A lysine at the edge of a largely helical patch was the landmark of this site on a *Dyadobacter* response regulator. In the starting antibody Fv, the light chain gathered around it with a salt bridge and hydrogen bonds, while the heavy chain laid aromatic rings against leucines and a methionine elsewhere on the patch.

Target sequence: MNEFLMRQVEIYLADDDEDDRLFLREAITSIIPGITIIEAMDGQDLVDLISRKNESRNLTLILVDMNMPRLNGLEAISIIKSKPELKNIPALMVSTSQDASLKKQAYQLGISTFITKPTTMDGYEDIARGIKICFVDQFIAGQDSSF

Starting Fv: VH: EVQLQQSGPELVQPGASVKISCKTSGYDISYFAMHWVKQSHGKSLEWIGGIAPFNGKISYKQSFKDKATLTVDKSSSTAYMELNSLTSEDSAVYYCATIAYAYWGQGTLVTVSA VL: DILLTQSPAILSVSPGERVSFSCRASQSVSRYLHWFQQRINGSPRLLIEYADSLQSGIPSRFSGSGSGTDFTLTINSVESEDIADYYCQQRYSEPETFGSGTKLEIK

In silico complex, binder last:
């Protein structure tokens, strides 16, 4: 385990559903121990929290639900992707909907992946494994020449 | 390119109603809230309300609950605000704004004359 | 309703000067305080969102700061194109509210 490098990984997790947010947090911490999870209660909270991040050498990811109060997931992503300092942060949208129009709009705004929200803990663990393989393991591998 | 094109100026009698349109292009109106804002001559901006087509939520400032009605026609990509029972105090420029206020219409002047 | 009080009502400065606009909320709005510019005959234009996040396309001479109840918009070196009215807005709770505005004049 690269404990030093894992401390440089942070995931912004935005979902207003307390249970879904808990399941995602538990799956992520089980599959990818030692990373920082920053929880947001809706889209407005997400934009506020990520706008305060300092320029960093951390791997930052956004995991965002579509249906949230005050500011929904697409509205939040639109703001985030409009900011030069934030637009390159990978954003994964999680939604109970498989609506092709929603998915099209989300990719047009620059999300990296659209994920159908699972109904089982195994499904949440599959999301966490995907994050590990596609982002975290690649980040750690990219740091090999430094260590 | 996101654009909001509002309907033209309205000159109306007291007691009448007016329906202002806000036609959108460059994005999908179904997934972003539309807000409406009043600006009386020489005064600040006043939030009237917002409509979120994705989940059907409509919110009004209390003073506008019996004055304004917000709707969205997704098929025409157009948002509407209807103002009823007009008085001289309703004379103002009315704006629509979307995508967290990043985009605004050009404004619609409503003049209520005796 | 959350009242936003802007001061002063009018700022009159020379080109190149640094200017600051004050916005005070009647109760905490966290960082959900946003700033708009409105030039004569124009629509409002979003400058700063979430207290200090500069909107895309806005010159870097604009900046924002604050949280809770006290917020500041700053123009480092005022240019003639900055002649406008400036408004703060809170989106912390409904109804959303705007401040009374500050008019910027160039001497």
């Amino acid at each position: 385990m690269n404990e030093f490098l894992m401390r440089q990984v942070e995931i912004y997790l935005a979902d207003d559903d307390e249970d879904d947010r808990l399941f995602l947090r538990e799956a992520i911490t089980s599959i990818i121990p030692g990373i920082t999870i920053i929880e947001a209660m809706d889209g407005q909270d997400l934009v506020d929290l990520i706008s305060r991040k300092n320029e960093s050498r951390n791997l930052t990811l956004i995991l965002v639900d579509m249906n949230m109060p005050r500011l929904n997931g697409l509205e939040a992503i639109s703001i985030i992707k409009s900011k030069p300092e934030l637009k390159n942060i990978p954003a994964l949208m999680v939604s109970t909907s498989q609506d092709a129009s929603l998915k099209k709009q989300a990719y047009q705004l620059g999300i990296s992946t659209f994920i159908t929200k699972p109904t089982t803990m195994d499904g949440y663990e599959d999301i966490a494994r995907g994050i590990k393989i596609c982002f975290v393991d690649q980040f750690i591998a990219g740091q090999d020449s430094s260590f | 390119e996101v654009q909001l094109q509002q309907s033209g100026p309205e000159l109306v009698q007291p007691g009448a109603s007016v329906k202002i349109s806000c036609k959108t292009s460059g994005y999908d109106i179904s997934y972003f809230a539309m807000h409406w804002v009043k600006q009386s001559h020489g005064k600040s901006l006043e939030w009237i309300g917002g409509i979120a087509p994705f989940n059907g939520k409509i919110s009004y400032k209390q003073s506008f609950k019996d004055k304004a009605t917000l709707t969205v026609d997704k098929s025409s990509s157009t948002a509407y605000m209807e103002l009823n029972s007009l008085t001289s105090e309703d004379s103002a420029v009315y704006y629509c704004a979307t995508i967290a206020y990043a985009y605004w219409g050009q404004g619609t002047l409503v003049t209520v004359s005796a | 309703d959350i009242l936003l009080t802007q001061s002063p009502a009018i700022l009159s400065v020379s080109p190149g000067e640094r200017v600051s606009f004050s916005c005070r909320a009647s109760q905490s709005v966290s960082r959900y305080l946003h700033w708009f510019q409105q030039r004569i005959n124009g629509s409002p234009r979003l400058l700063i969102e979430y207290a200090d996040s500069l909107q895309s396309g806005i010159p870097s001479r604009f900046s924002g700061s604050g949280s809770g109840t006290d917020f500041t918009l700053t123009i480092n070196s005022v240019e003639s194109e900055d002649i406008a009215d400036y408004y703060c807005q809170q989106r912390y709770s409904e109804p959303e509210t705007f401040g009374s505005g500050t008019k910027l004049e160039i001497k």

Nothing here was measured experimentally; structures and binding effects alike are computational predictions. Each variant was compared with the template, the best design up to that point. Antibody residues are labelled heavy or light, and numbering runs sequentially along each chain.

## Light Tyr50→Asn

Predicted binding was far weaker with light Tyr50→Asn in CDR-L2. The tyrosine had rested against target Gln44, Val47 and Asp48, which the shorter asparagine hardly reached. The pose shifted and hydrogen bonds to target Lys83 and Gln44 were lost, suggesting that the ring helped seat the light chain.

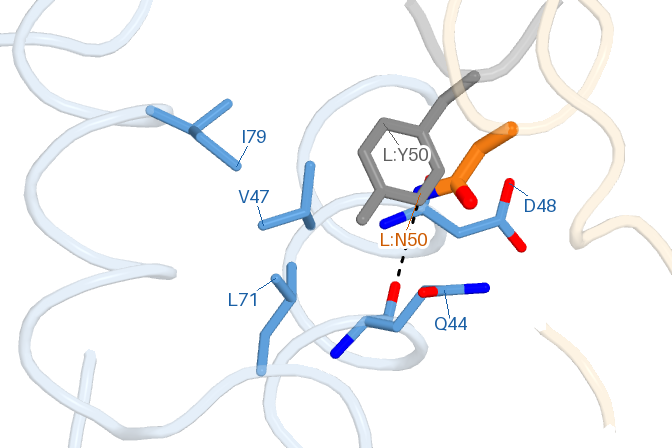
Light Tyr50→Asn, with the old side chain in gray, the new one in orange, and target residues including Gln44, Val47 and Asp48 in blue. In every panel, a dashed line is a polar contact in that particular model; the text follows the consensus of the predictions, so the two can differ.

## Heavy Phe32→Gln

In CDR-H1, heavy Phe32→Gln sharply decreased predicted affinity. Phenylalanine had nestled among target Leu74, Glu75, Gln105 and Leu109. The variant could not be placed reliably, but a polar amide was probably a poor substitute for a ring beside those leucines.

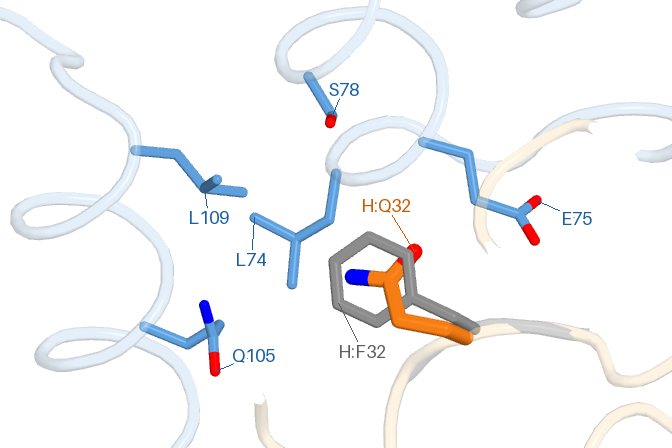
Heavy Phe32→Gln overlaid on the template's pose, with target Leu74, Glu75, Gln105 and Leu109.

## Light Tyr50→Phe

The light Tyr50→Phe variant was predicted to bind better and became the template. Its ring kept the contacts with target Gln44, Val47 and Asp48, so the hydroxyl appeared dispensable. Elsewhere, heavy Asn55 gained a hydrogen bond to target Asn67. Removing the hydroxyl may have made the ring easier to bury, though the contacts did not settle the cause.

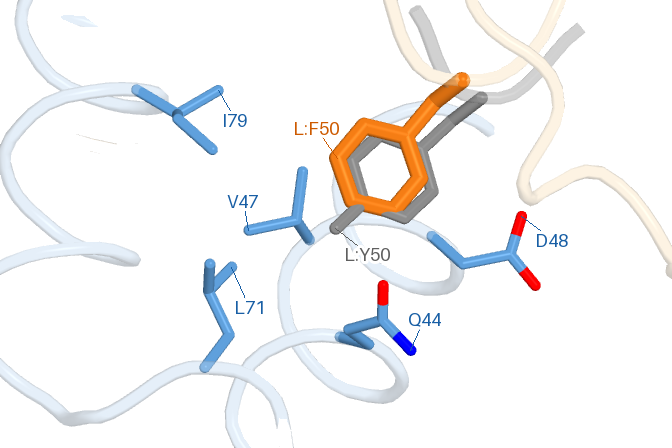
Light Tyr50→Phe beside target Gln44, Val47 and Asp48.

## Light Tyr32→Arg

Light Tyr32→Arg, in CDR-L1, was predicted to be strongly deleterious. Tyrosine had lain against target Gln44, Asp48 and Arg70. In a shifted pose, arginine instead formed a salt bridge with target Asp45 and a hydrogen bond to the backbone of target Glu39. Heavy Asp28 lost its bond to target Gln105, and light Arg31 its packing against target Asp48. The new charge pair apparently could not repay those losses.

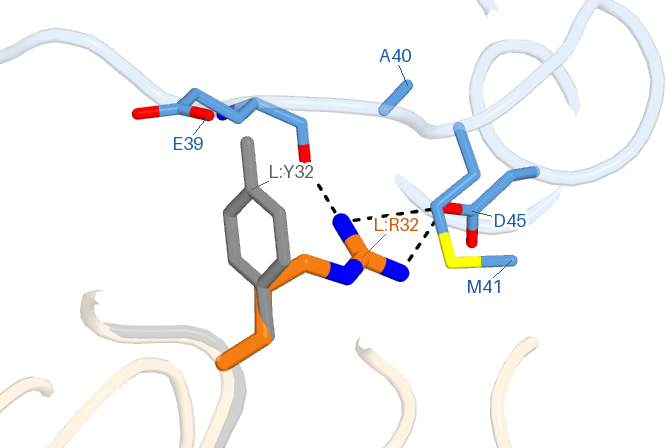
Light Tyr32→Arg near target Glu39 and Asp45, with the template overlaid on the variant's pose.

## Heavy Phe32→Tyr

Predicted affinity decreased with heavy Phe32→Tyr. The antibody adopted a different pose, in which the ring left target Leu74 and Leu109 for Val47, Asp48 and Ser51, with hydrogen bonds to target Ser51 and Lys83. The original niche may have had little tolerance for even an added hydroxyl.

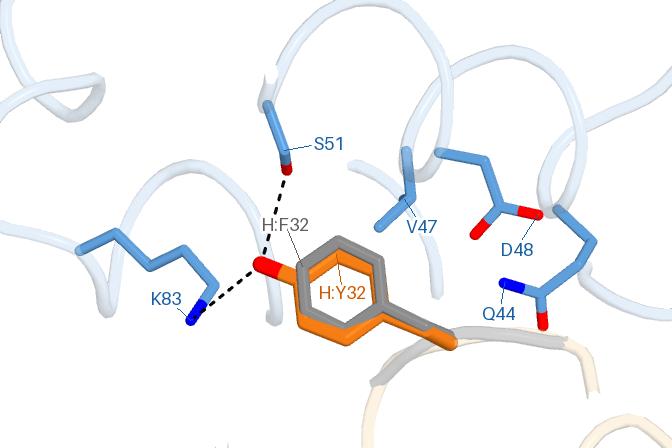
Heavy Phe32→Tyr near target Val47, Asp48, Ser51 and Lys83, with the template overlaid on the variant's pose.

## Light Glu49→Trp

The framework change light Glu49→Trp was expected to reduce affinity greatly. Glutamate had touched target Ile79 and formed a salt bridge with target Lys83. Tryptophan gave no dependable pose, plausibly because it removed the lysine's charge partner while adding considerable bulk.

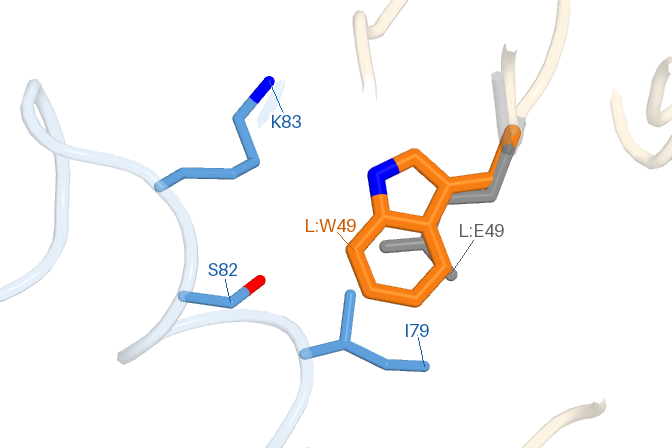
Light Glu49→Trp with target Ile79, Ser82 and Lys83.

## Heavy Asn55→Tyr

With heavy Asn55→Tyr in CDR-H2, the antibody was predicted to bind much worse. Asparagine had made a hydrogen bond to target Asn67, whereas the variant's placement was uncertain. A large ring may not have fitted against this target loop.

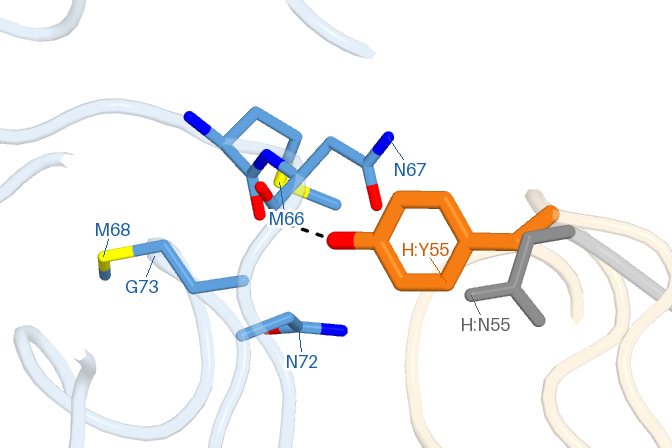
Heavy Asn55→Tyr beside target Met66, Asn67 and Asn72.

## Light Arg91→Phe

A large decrease in predicted affinity followed light Arg91→Phe in CDR-L3. Arginine had bonded to target Gln44 through its backbone, which phenylalanine could in principle also do, yet no convincing pose emerged. The contacts did not explain this result.

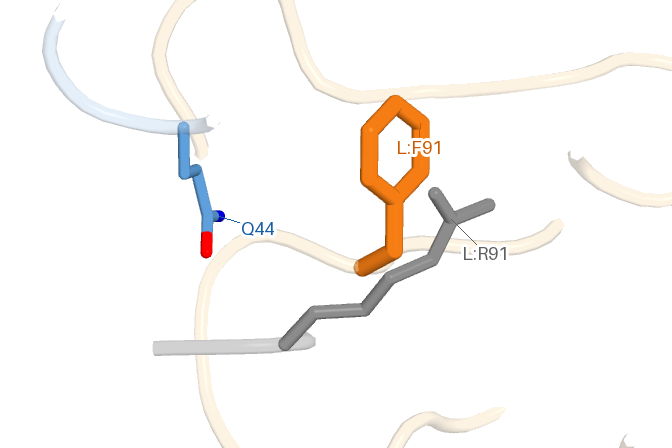
Light Arg91→Phe next to target Gln44.

## Heavy Ala100→Leu

In CDR-H3, heavy Ala100→Leu made predicted binding far weaker. Alanine's methyl group had sat against target Ile79, and the leucine variant found no trustworthy arrangement. Leucine matched that neighbor's hydrophobic character, so its length or shape was the likelier problem.

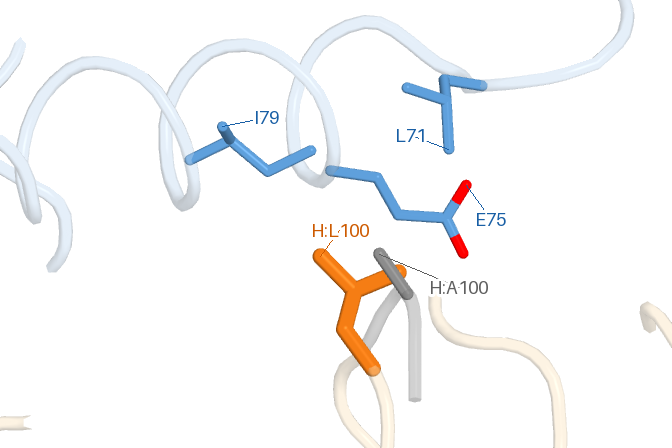
Heavy Ala100→Leu among target Leu71, Glu75 and Ile79.

## Heavy Ala100→Val

Heavy Ala100→Val was expected to enhance affinity, and it joined light Phe50 in the template. Valine kept the contact with target Ile79 and also reached target Leu71 and Glu75, although heavy Asn55 lost its hydrogen bond to target Asn67. Branching close to the backbone probably let valine fill space that alanine left empty, without projecting as far as leucine.

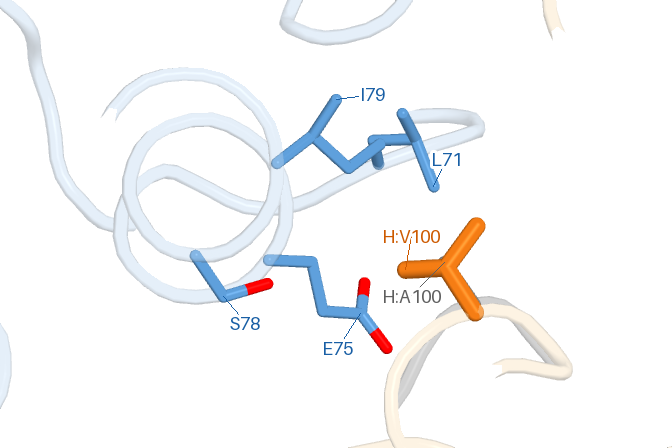
Heavy Ala100→Val among target Leu71, Glu75, Ser78 and Ile79.

## Heavy Phe32→Lys

Predicted affinity fell steeply with heavy Phe32→Lys. The ring that had covered target Leu74 and Leu109 was gone, and the complex could not be modelled with confidence. Although target Glu75 offered an opposite charge, this position seemed to need nonpolar packing, as the glutamine and tyrosine variants had also suggested.

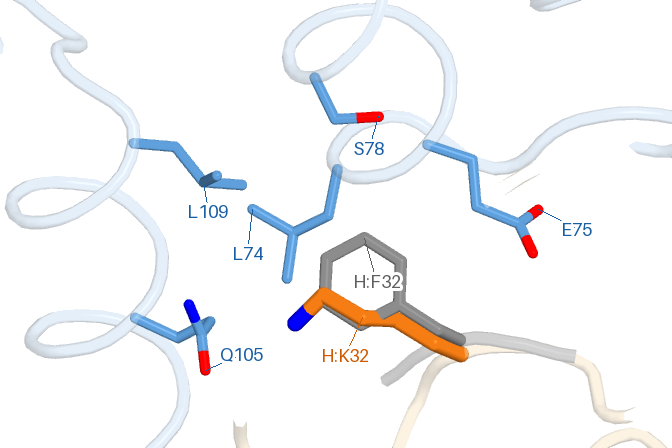
Heavy Phe32→Lys overlaid on the template's pose, with target Leu74, Glu75 and Leu109.

## Heavy Asp28→Ile

The CDR-H1 change heavy Asp28→Ile was predicted to be roughly neutral and was not kept. The backbone hydrogen bond to target Gln105 survived, and isoleucine added packing against target Ser101 and Gln105. That such different side chains fared alike suggested the backbone mattered more here.

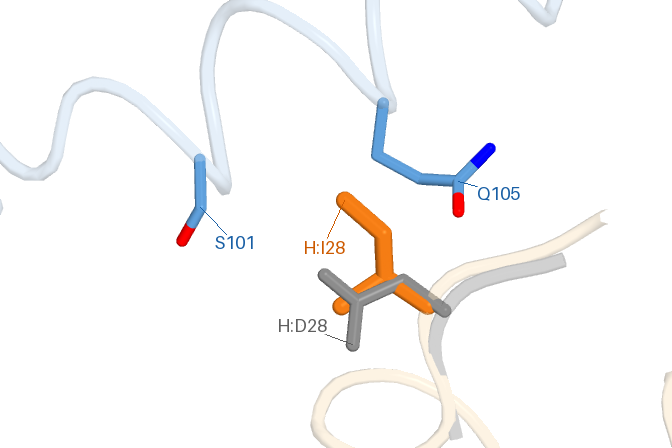
Heavy Asp28→Ile beside target Ser101 and Gln105.

## Heavy Tyr31→Arg

The variant carrying heavy Tyr31→Arg, also in CDR-H1, was predicted to bind far worse. Tyrosine had pressed against target Met66, Leu74, Ser101, Leu102 and Gln105. Its hydroxyl had hydrogen-bonded to target Asp99, Ser101 and the Leu102 backbone, and its own backbone to target Asn72. Arginine yielded no reliable pose, probably because a flexible, charged chain could not reproduce that pairing of flat surface and well-placed polar tip.

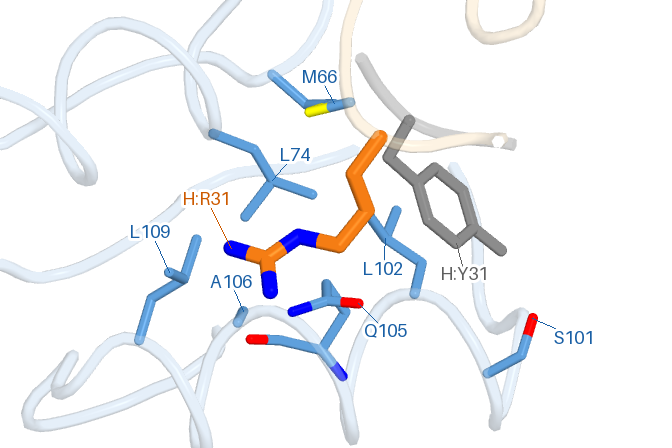
Heavy Tyr31→Arg overlaid on the template's pose, with target Met66, Leu74, Ser101, Leu102 and Gln105.

## Light Phe50→Leu

Light Phe50→Leu weakened predicted binding. Leucine held on to target Val47 but gave up Gln44 and Asp48. Light Ser53 and Leu54 lost hydrogen bonds to target Lys83, as did heavy Tyr31 to target Ser101. In exchange, light Ser53 leaned against that lysine and light Gln55 bonded to target Ser82. Hydrophobicity alone seemed insufficient without the breadth of a ring.

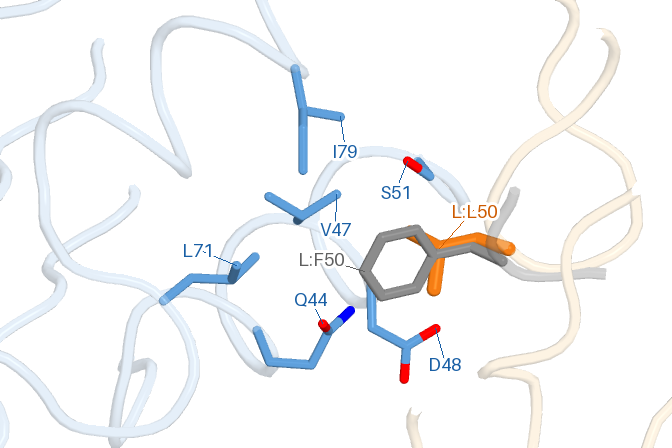
Light Phe50→Leu with target Gln44, Val47 and Asp48.

## Light Ser56→Gly

Predicted affinity was essentially unchanged by light Ser56→Gly in CDR-L2, so the template kept serine. Where serine had only grazed target Ser82, glycine made a backbone-to-backbone hydrogen bond with it. A backbone bond to target Lys83 also passed from light Leu54 to light Ser53. These adjustments apparently brought no net benefit.

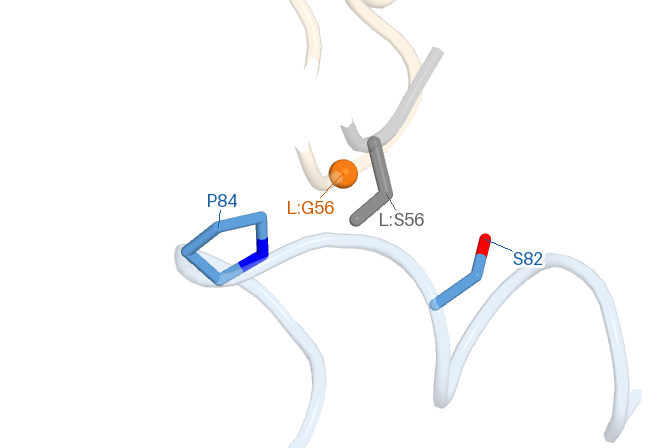
Light Ser56→Gly near target Ser82 and Pro84.

## Heavy Val100→Arg

Heavy Val100→Arg was predicted to be highly deleterious. Valine had fitted among target Leu71, Glu75 and Ile79, while arginine left the pose unresolved. Like leucine, it was probably too long for the space, and it also brought a charge toward hydrophobic neighbors.

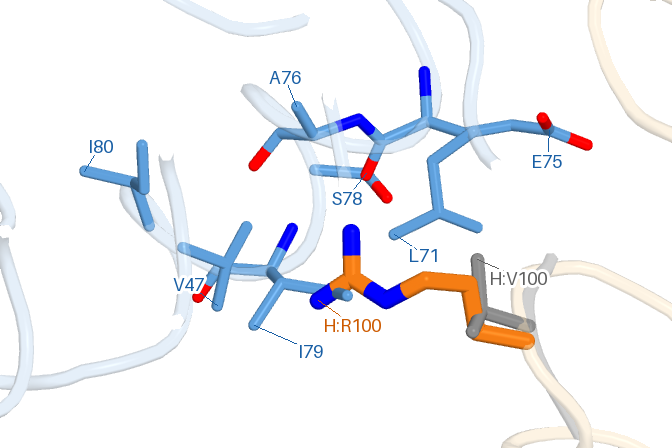
Heavy Val100→Arg overlaid on the template's pose, with target Leu71, Glu75 and Ile79.

## What the predictions favored

The best design overall combined light Tyr50→Phe with heavy Ala100→Val and was predicted to bind better than the starting Fv, through a confidently modelled interface.

Final Fv: VH: EVQLQQSGPELVQPGASVKISCKTSGYDISYFAMHWVKQSHGKSLEWIGGIAPFNGKISYKQSFKDKATLTVDKSSSTAYMELNSLTSEDSAVYYCATIVYAYWGQGTLVTVSA VL: DILLTQSPAILSVSPGERVSFSCRASQSVSRYLHWFQQRINGSPRLLIEFADSLQSGIPSRFSGSGSGTDFTLTINSVESEDIADYYCQQRYSEPETFGSGTKLEIK

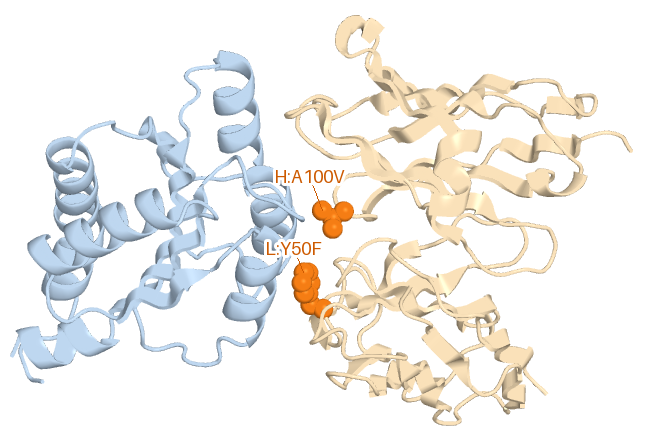
The whole final complex, with the target in pale blue, the antibody in pale orange, and light Phe50 and heavy Val100 as orange spheres.

Against this target, the predictions favored aromatic rings matched to their surroundings. Heavy Tyr31 combined packing with hydrogen bonds around target Asp99 and Ser101, while heavy Phe32 offered a plain ring to target Leu74 and Leu109. Light Phe50 and light Tyr32 covered the helix bearing target Gln44 and Asp48. At heavy position 100, a compact, branched hydrophobic side chain best suited target Leu71 and Ile79. The predictions also favored keeping the acidic light Glu49 opposite target Lys83, along with heavy Asn55 and light Arg91.

Heavy position 28 and light position 56 each tolerated the one alternative tried. Elsewhere, the predictions argued against trading the interface rings for smaller or charged side chains, adding a hydroxyl to heavy Phe32, or introducing long or bulky residues at heavy positions 55 and 100 and light position 49.